A nanobody against a Leeuwenhoekiella response regulator receiver domain

The starting design was a 115-residue nanobody set against a response regulator receiver domain-containing protein from Leeuwenhoekiella. Nothing was measured experimentally; all structures and binding effects were computational predictions.

Target sequence: MAEDYILSIEDNNTDIALMNRIFQKNIPHYGIKHISDGQEAVAFLESEAFRLQQPKLVLLDIKVPRLNGLQILKKFRKIEAYLGIPVVMMSSSDRKDEIIKAYKLGANSFIEKPRNYPELSKALPALINYWIVYNK

Starting nanobody sequence: QVQLVESGGALVQPGGSLRLSCAASGFTLKYVQMRWYRQAPGKEREWVAGMIIPHGLTSYEDSVKGRFTISRDDARNTVYLQMNSLKPEDTAVYYCNVKLGREYWGQGTQVTVSS

Predicted starting complex, target first:
């Protein structure tokens, strides 16, 4: 049986490792798939594999190689079949222009990355549960 | 069940003020953007104001800047639109809106600005 999963588009290995640990300990009912390159992310979002098994939510870091997160978001939101999939932008900064642009491009939320593991352990499950509860 | 319920619409004289409320249920005002739209008779629905909730960032359509203010009360799970210096061209049904995967709308509340 296919497992429900969260798609993480993030190239920071420390954040990836922390997310993996949090999923194992605090979010055991959802898988997490990481893609660390913006062009690979777009290729996956356009693939048959994605069409057949869509994530419950996309966590999208703004800083990603080759195509940044805002560029990925813009491309993703042009695919009408996937408009219902929540996208949460993640950034190490809270610049107002990036926040405004993310929402204009169709982000459901924009969150400054928590600074440490205890904060991430609390924030990530709460955020995932919020968006999964409201995404049918 | 997600619901948005607008209230506070009324008949007012030009130059008057109103405060509209949008009570949200079935979700909390936490990570979302809340928006106000309006629709005048015979026209398309148009965006008026928005608030990006976690960041408190507000934005307004040009014709309402300086006259309208969007705010929120987290304890009541409610967003407000304070409308000052009302003009006849502000006459419309005002709608509250949120996108939670799906897009949700309230039923609207009528604002009429007339002598």
């Amino acid at each position: 049986m296919a497992e429900d999963y969260i798609l993480s588009i993030e190239d920071n290995n420390t954040d990836i490792a922390l997310m993996n640990r949090i999923f194992q300990k605090n979010i055991p009912h959802y898988g997490i798939k990481h893609i660390s390159d913006g062009q690979e992310a777009v290729a996956f979002l356009e693939s048959e594999a994605f069409r057949l098994q869509q994530p419950k939510l996309v966590l999208l870091d703004i800083k990603v190689p080759r195509l940044n997160g805002l560029q990925i978001l813009k491309k993703f939101r042009k695919i009408e079949a996937y408009l219902g999939i929540p996208v949460v932008m993640m950034s190490s900064s809270d610049r107002k222009d990036e926040i405004i642009k993310a929402y204009k491009l169709g982000a459901n939320s924009f969150i400054e990355k928590p600074r440490n593991y205890p904060e991430l352990s609390k924030a990530l499950p709460a955020l995932i549960n919020y968006w999964i509860v409201y995404n049918k | 069940q997600v619901q948005l319920v607008e209230s506070g619409g009324a008949l007012v004289q030009p130059g008057g003020s109103l405060r509209l409320s949008c009570a949200a249920s079935g979700f909390t005002l936490k990570y979302v953007q809340m928006r106000w739209y309006r629709q005048a008779p015979g026209k398309e629905r148009e965006w008026v104001a928005g608030m990006i909730i976690p960041h408190g960032l507000t934005s307004y359509e040009d014709s309402v800047k300086g006259r309208f203010t969007i705010s929120r009360d987290d304890a009541r799970n409610t967003v407000y639109l304070q409308m000052n210096s009302l003009k006849p061209e502000d006459t419309a049904v005002y709608y509250c809106n949120v996108k939670l995967g799906r897009e949700y709308w309230g039923q609207g509340t009528q604002v009429t600005v007339s002598s």

Residues were numbered sequentially along each chain, without an antibody numbering scheme. The binder's CDR1 loop lay against target Y130, W131 and Y134, with binder Y31 also reaching target I111 and L127. CDR2 covered a target helix bearing K96, I99, I100 and Y103, and met a strand at target F110. In CDR3, binder L100 touched target W131, while binder K99 sat near target R77.

Trial 1 made the changes H55Y+L57S in CDR2. Binder H55 had touched target I99 and F110 and hydrogen-bonded to the F110 backbone, while binder L57 had rested against target K96 and I99. With this pair included, the binder was predicted to fall far short of the current lead, the starting design. No reliable binding arrangement emerged. Loss of the histidine's hydrogen bond or of the leucine's nonpolar surface could have been responsible.

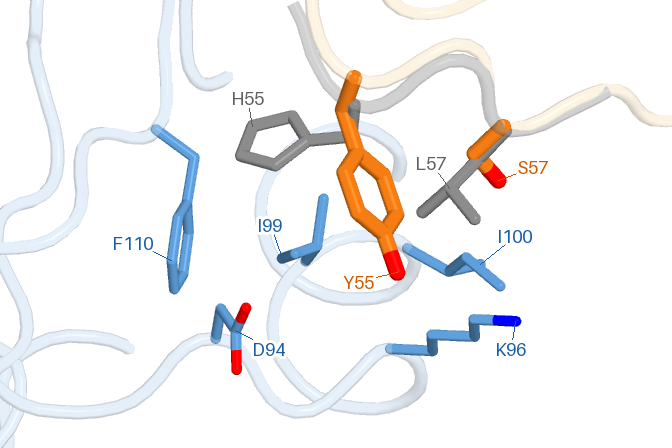
H55Y+L57S laid onto the earlier pose near target K96, I99 and F110, with old side chains gray, new ones orange and target residues blue. Each close-up shows one of several predicted models, with close polar atoms joined by dashes; the text goes by what most predictions agree on, which may be fewer bonds.

Trial 2 combined V32D+H55Y, replacing the same histidine and a CDR1 valine that lay against target Y130 and W131. Predicted affinity was diminished relative to the current lead. The variant could not be placed with confidence. Burying a carboxylate beside aromatic rings is usually costly, although H55Y may also have contributed.

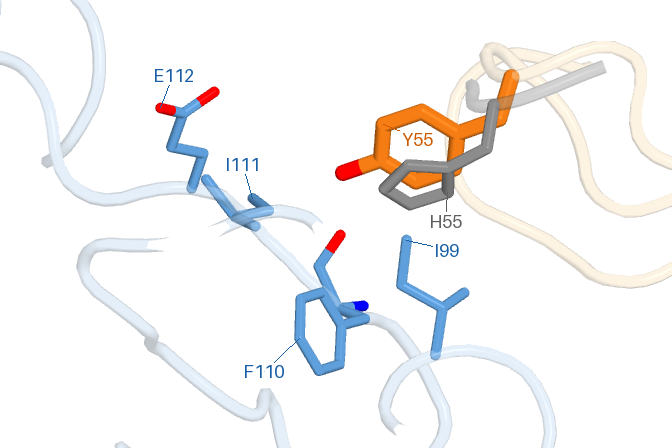
H55Y laid onto the earlier pose near target I99, F110 and I111.

Trial 3 introduced Y31H+H55R. Besides the histidine at target F110, this replaced binder Y31, which had nestled among target I111, L127, Y130 and W131 and made backbone hydrogen bonds to target Y103 and S109. Of the two designs, the current lead was by far the better predicted binder. The new contacts were uncertain, but a smaller, more polar ring probably suited that hydrophobic patch poorly.

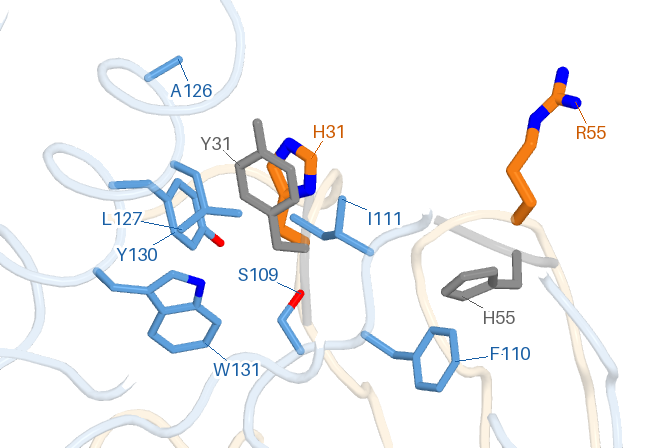
Y31H+H55R laid onto the earlier pose near target F110, L127, Y130 and W131.

Trial 4 tested T28E+L100H. Binder T28 in CDR1 had made a backbone hydrogen bond to target Y130, and binder L100 had leaned on target W131. The variant was computed to bind much less strongly than the current lead. Its position was unresolved, and added polarity beside either aromatic residue might have been the cause.

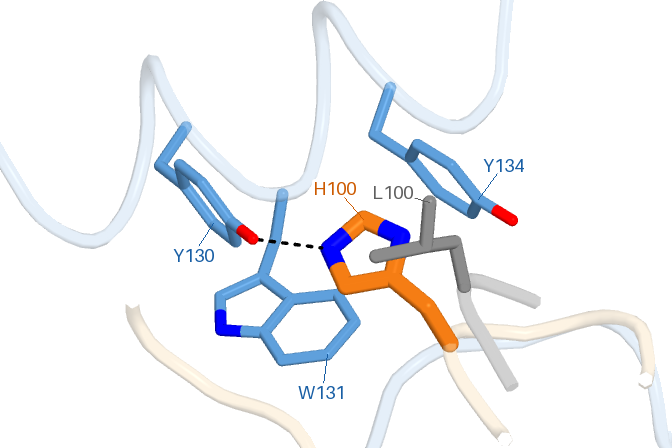
L100H beside target Y130, W131 and Y134.

Trial 5 altered CDR2 with I52L+P54Y. Binder I52 had contacted target I99, I100 and Y103, whereas binder P54 had only grazed Y103. The modeled complex suggested essentially unchanged binding, and the current lead was kept. Binder L52 retained only target Y103, and binder Y54 brushed target F110. Elsewhere, binder H55 gained contact with target Y103 and binder K99 hydrogen-bonded to the target L83 backbone, perhaps offsetting the losses.

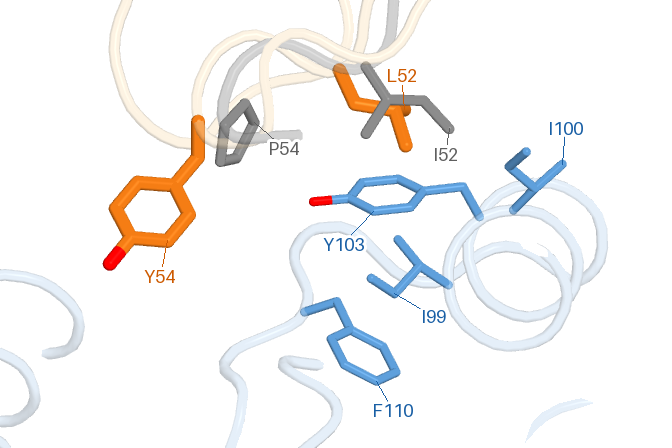
I52L+P54Y beside target I99, I100, Y103 and F110.

Trial 6 made V32S+H55F, replacing the valine at target Y130 and W131 and the histidine at target I99 and F110. These substitutions sharply reduced predicted affinity compared with the current lead. No dependable complex was obtained. Phenylalanine keeps a ring but cannot form a side-chain hydrogen bond, and serine gives up nonpolar surface, so either could have mattered.

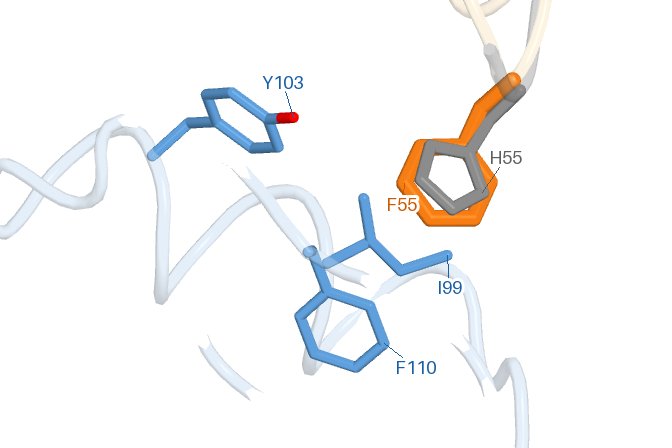
H55F laid onto the earlier pose near target I99, Y103 and F110.

Trial 7 changed the same two contact residues with V32Y+H55F. Carrying this pair, the binder was expected to trail the current lead by a wide margin. Its placement was again uncertain. Every variant lacking H55 had now fared worse, suggesting that the target's strand edge favored a compact hydrogen-bonding ring, although H55 was never changed alone.

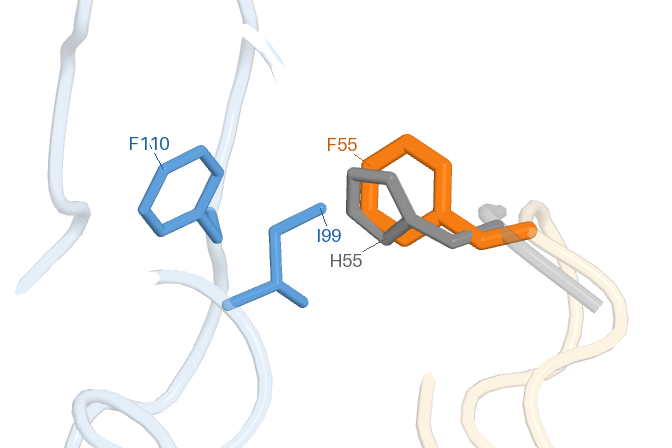
H55F laid onto the earlier pose near target I99 and F110.

Trial 8 introduced V32P+L57I, at the valine touching target Y130 and W131 and the leucine touching target K96 and I99. Predicted affinity improved, and the variant became the current lead, carrying both changes forward. Binder I57 kept the leucine's contacts and added target I100. Binder P32 only skimmed target Y103, N108, Y130 and W131, and binder Y31 lost its backbone hydrogen bond to target S109. Fuller coverage of the helix, or a CDR1 stiffened by proline, may have outweighed those losses.

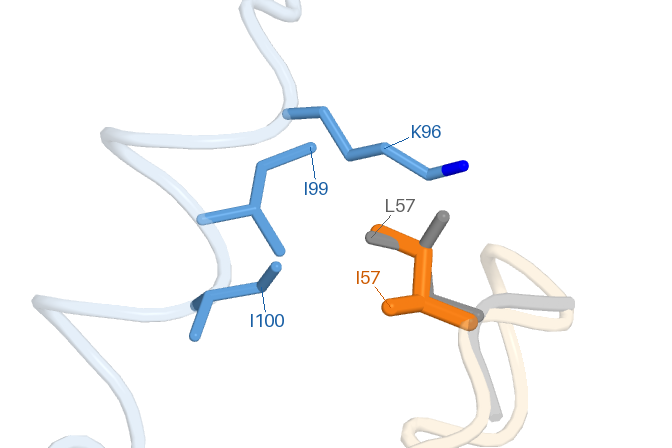
L57I beside target K96, I99 and I100.

Trial 9 applied T28E+Q33S to CDR1, where binder T28 had made its backbone hydrogen bond to target Y130 and binder Q33 had lain against target Y103. Between the variant and the current lead, the prediction favored the lead. Both interactions survived with the new residues, so the contacts did not explain the decline.

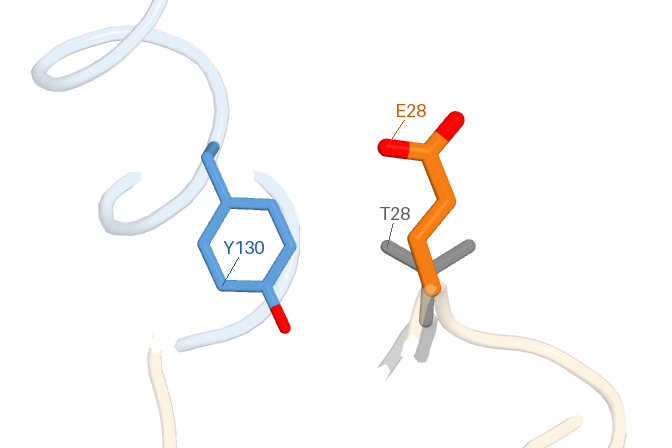
T28E beside target Y130.

Trial 10 combined G26A+I52F. Binder G26 in CDR1 had made a backbone hydrogen bond to target Y134, and binder I52 had fitted against target I99, I100 and Y103. This variant was predicted to bind far more weakly than the current lead. It found no convincing placement. Phenylalanine may have been too bulky where leucine had been tolerated, or alanine may have restricted the backbone.

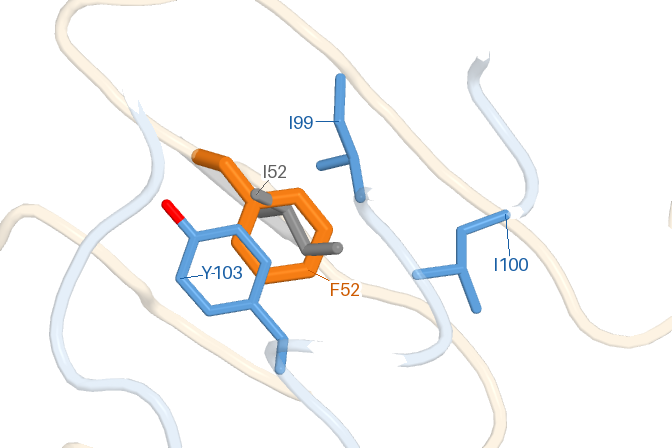
I52F beside target I99, I100 and Y103.

Trial 11 tested F27G+L100Q. Binder F27 in CDR1 had touched target Y134, and binder L100 by then contacted target W131 and Y134. Modeling suggested much looser binding than for the current lead. New contacts could not be assigned, but both changes removed hydrophobic surface facing aromatic residues, a plausible reason for the loss.

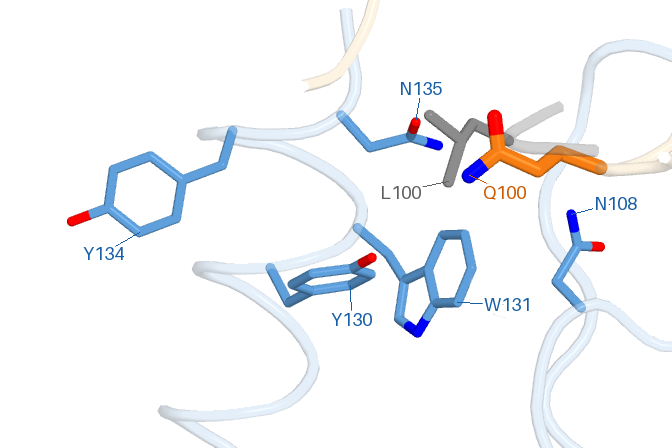
L100Q beside target N108, W131 and Y134.

Trial 12 made Y31F+I57M. Binder Y31 had sat against target L127, Y130 and W131, with a backbone hydrogen bond to target Y103, and binder I57 had covered target K96, I99 and I100. The substitutions greatly reduced computed affinity relative to the current lead and left the binding geometry unclear. Though both were conservative, the missing hydroxyl or methionine's greater flexibility may have spoiled a close fit.

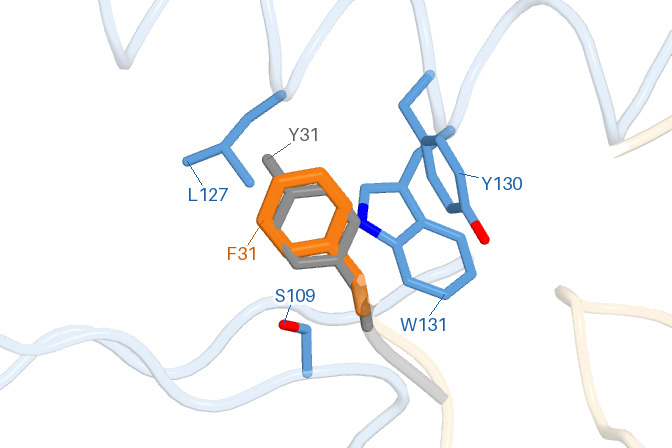
Y31F beside target S109, L127, Y130 and W131.

Trial 13 introduced Y31L+I52D, replacing that same tyrosine and the isoleucine at target I99, I100 and Y103. With these changes present, the binder was predicted to lag far behind the current lead. No trustworthy arrangement was found. Aspartate probably suited the nonpolar helix face poorly, and leucine lacked both the ring and the hydroxyl of tyrosine.

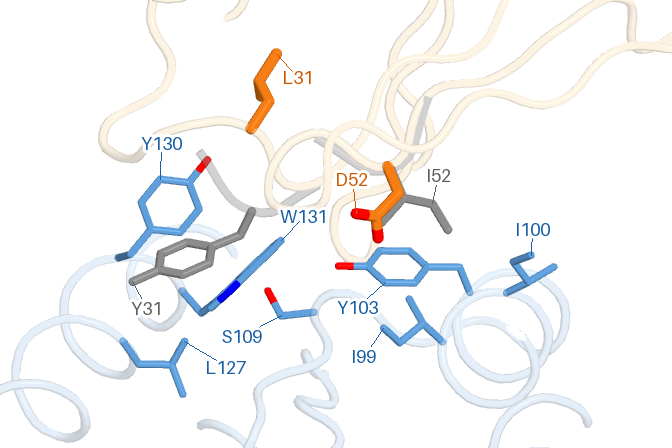
Y31L+I52D laid onto the earlier pose near target I99, I100, Y103, Y130 and W131.

Trial 14 altered CDR3 with K99Y+G101W. Binder K99 had held its positive charge near target R77, and binder G101 had made only glancing contact with target L83, G84, N108 and Y134. Predicted affinity rose, and the variant became the current lead with both changes kept.

Binder Y99 lay against target R77 and G106 and hydrogen-bonded to the target L83 backbone. Binder W101 met target P86, W131 and N135 and hydrogen-bonded to the W131 backbone. Binder Y31 gained contact with target S109, and binder L100 made a backbone hydrogen bond to target N108, while binder G26, F27 and L100 released target Y134. Relief of charge repulsion and the filling of a sparsely contacted surface were both plausible reasons, but their shares could not be separated.

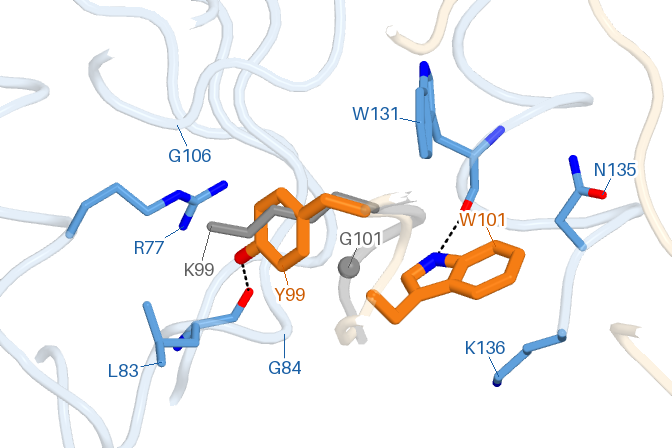
K99Y+G101W beside target R77, L83, G106, W131 and N135.

Trial 15 applied F27M+P32Y to CDR1. Binder F27 had by then only brushed target Y130 and N135, and binder P32 had lightly touched target Y103, N108 and Y130. Of the two designs, the current lead was much the stronger predicted binder. The variant could not be positioned reliably. Such faint contacts hardly explained the drop, which may have reflected crowding by tyrosine or an altered loop shape.

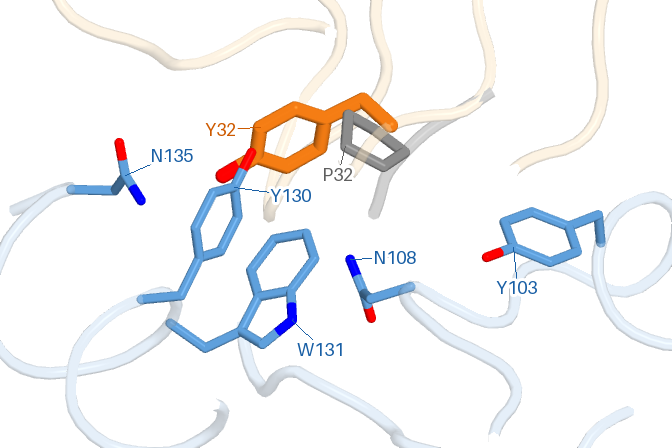
P32Y laid onto the earlier pose near target Y103, N108, Y130 and W131.

Trial 16 combined Q33E+P54L. Binder Q33 had rested on target Y103, which binder P54 only grazed. The variant was predicted to bind more strongly than the current lead and replaced it. Binder E33 stayed against target Y103, and binder L54 just reached target F110 and I111. These small differences did not clearly explain the gain, though added negative charge or a freer CDR2 backbone might have helped.

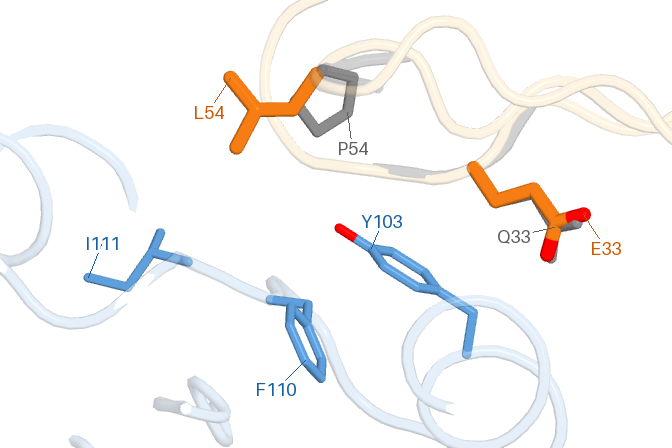
Q33E+P54L beside target Y103, F110 and I111.

The best design overall thus carried V32P+Q33E+P54L+L57I+K99Y+G101W and was predicted to bind far better than the start. In its confidently modeled interface, binder Y99 also hydrogen-bonded to target R77, and binder W101 also touched target K136.

Final nanobody sequence: QVQLVESGGALVQPGGSLRLSCAASGFTLKYPEMRWYRQAPGKEREWVAGMIILHGITSYEDSVKGRFTISRDDARNTVYLQMNSLKPEDTAVYYCNVYLWREYWGQGTQVTVSS

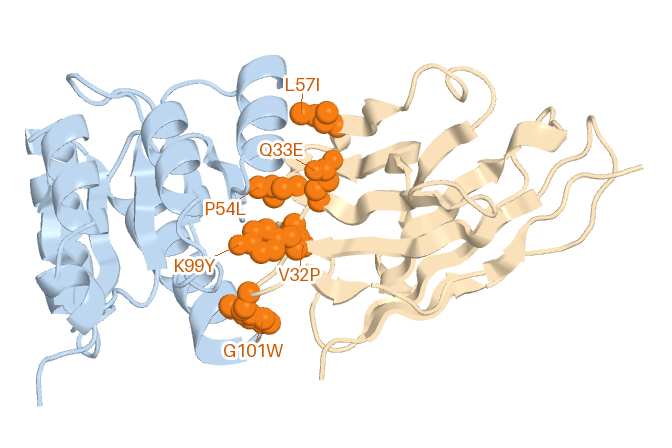
The whole final complex, with the target pale blue, the binder pale orange and side chains differing from the start as orange spheres.

The predictions favored a binder that covered the target's hydrophobic surfaces and hydrogen-bonded to the backbone around them. On the binder, this meant tyrosine at 31 and leucine at 100 against the patch around target W131, branched aliphatic residues at 52 and 57 along the helix bearing target I99, and histidine at 55 beside target F110. In CDR3 it meant hydrogen-bonding aromatics, with tyrosine at 99 facing target R77 and tryptophan at 101 reaching target P86 and W131. Proline at 32, glutamate at 33 and leucine at 54 accompanied gains while making modest contact.

The predictions disfavored variants that replaced binder Y31 or H55, put polar residues at binder positions 32, 52, 57 or 100, or put large rings at 32 or 52. Those with T28E or without binder F27 also fared worse. Because all changes came in pairs, each preference for a single residue remained an inference.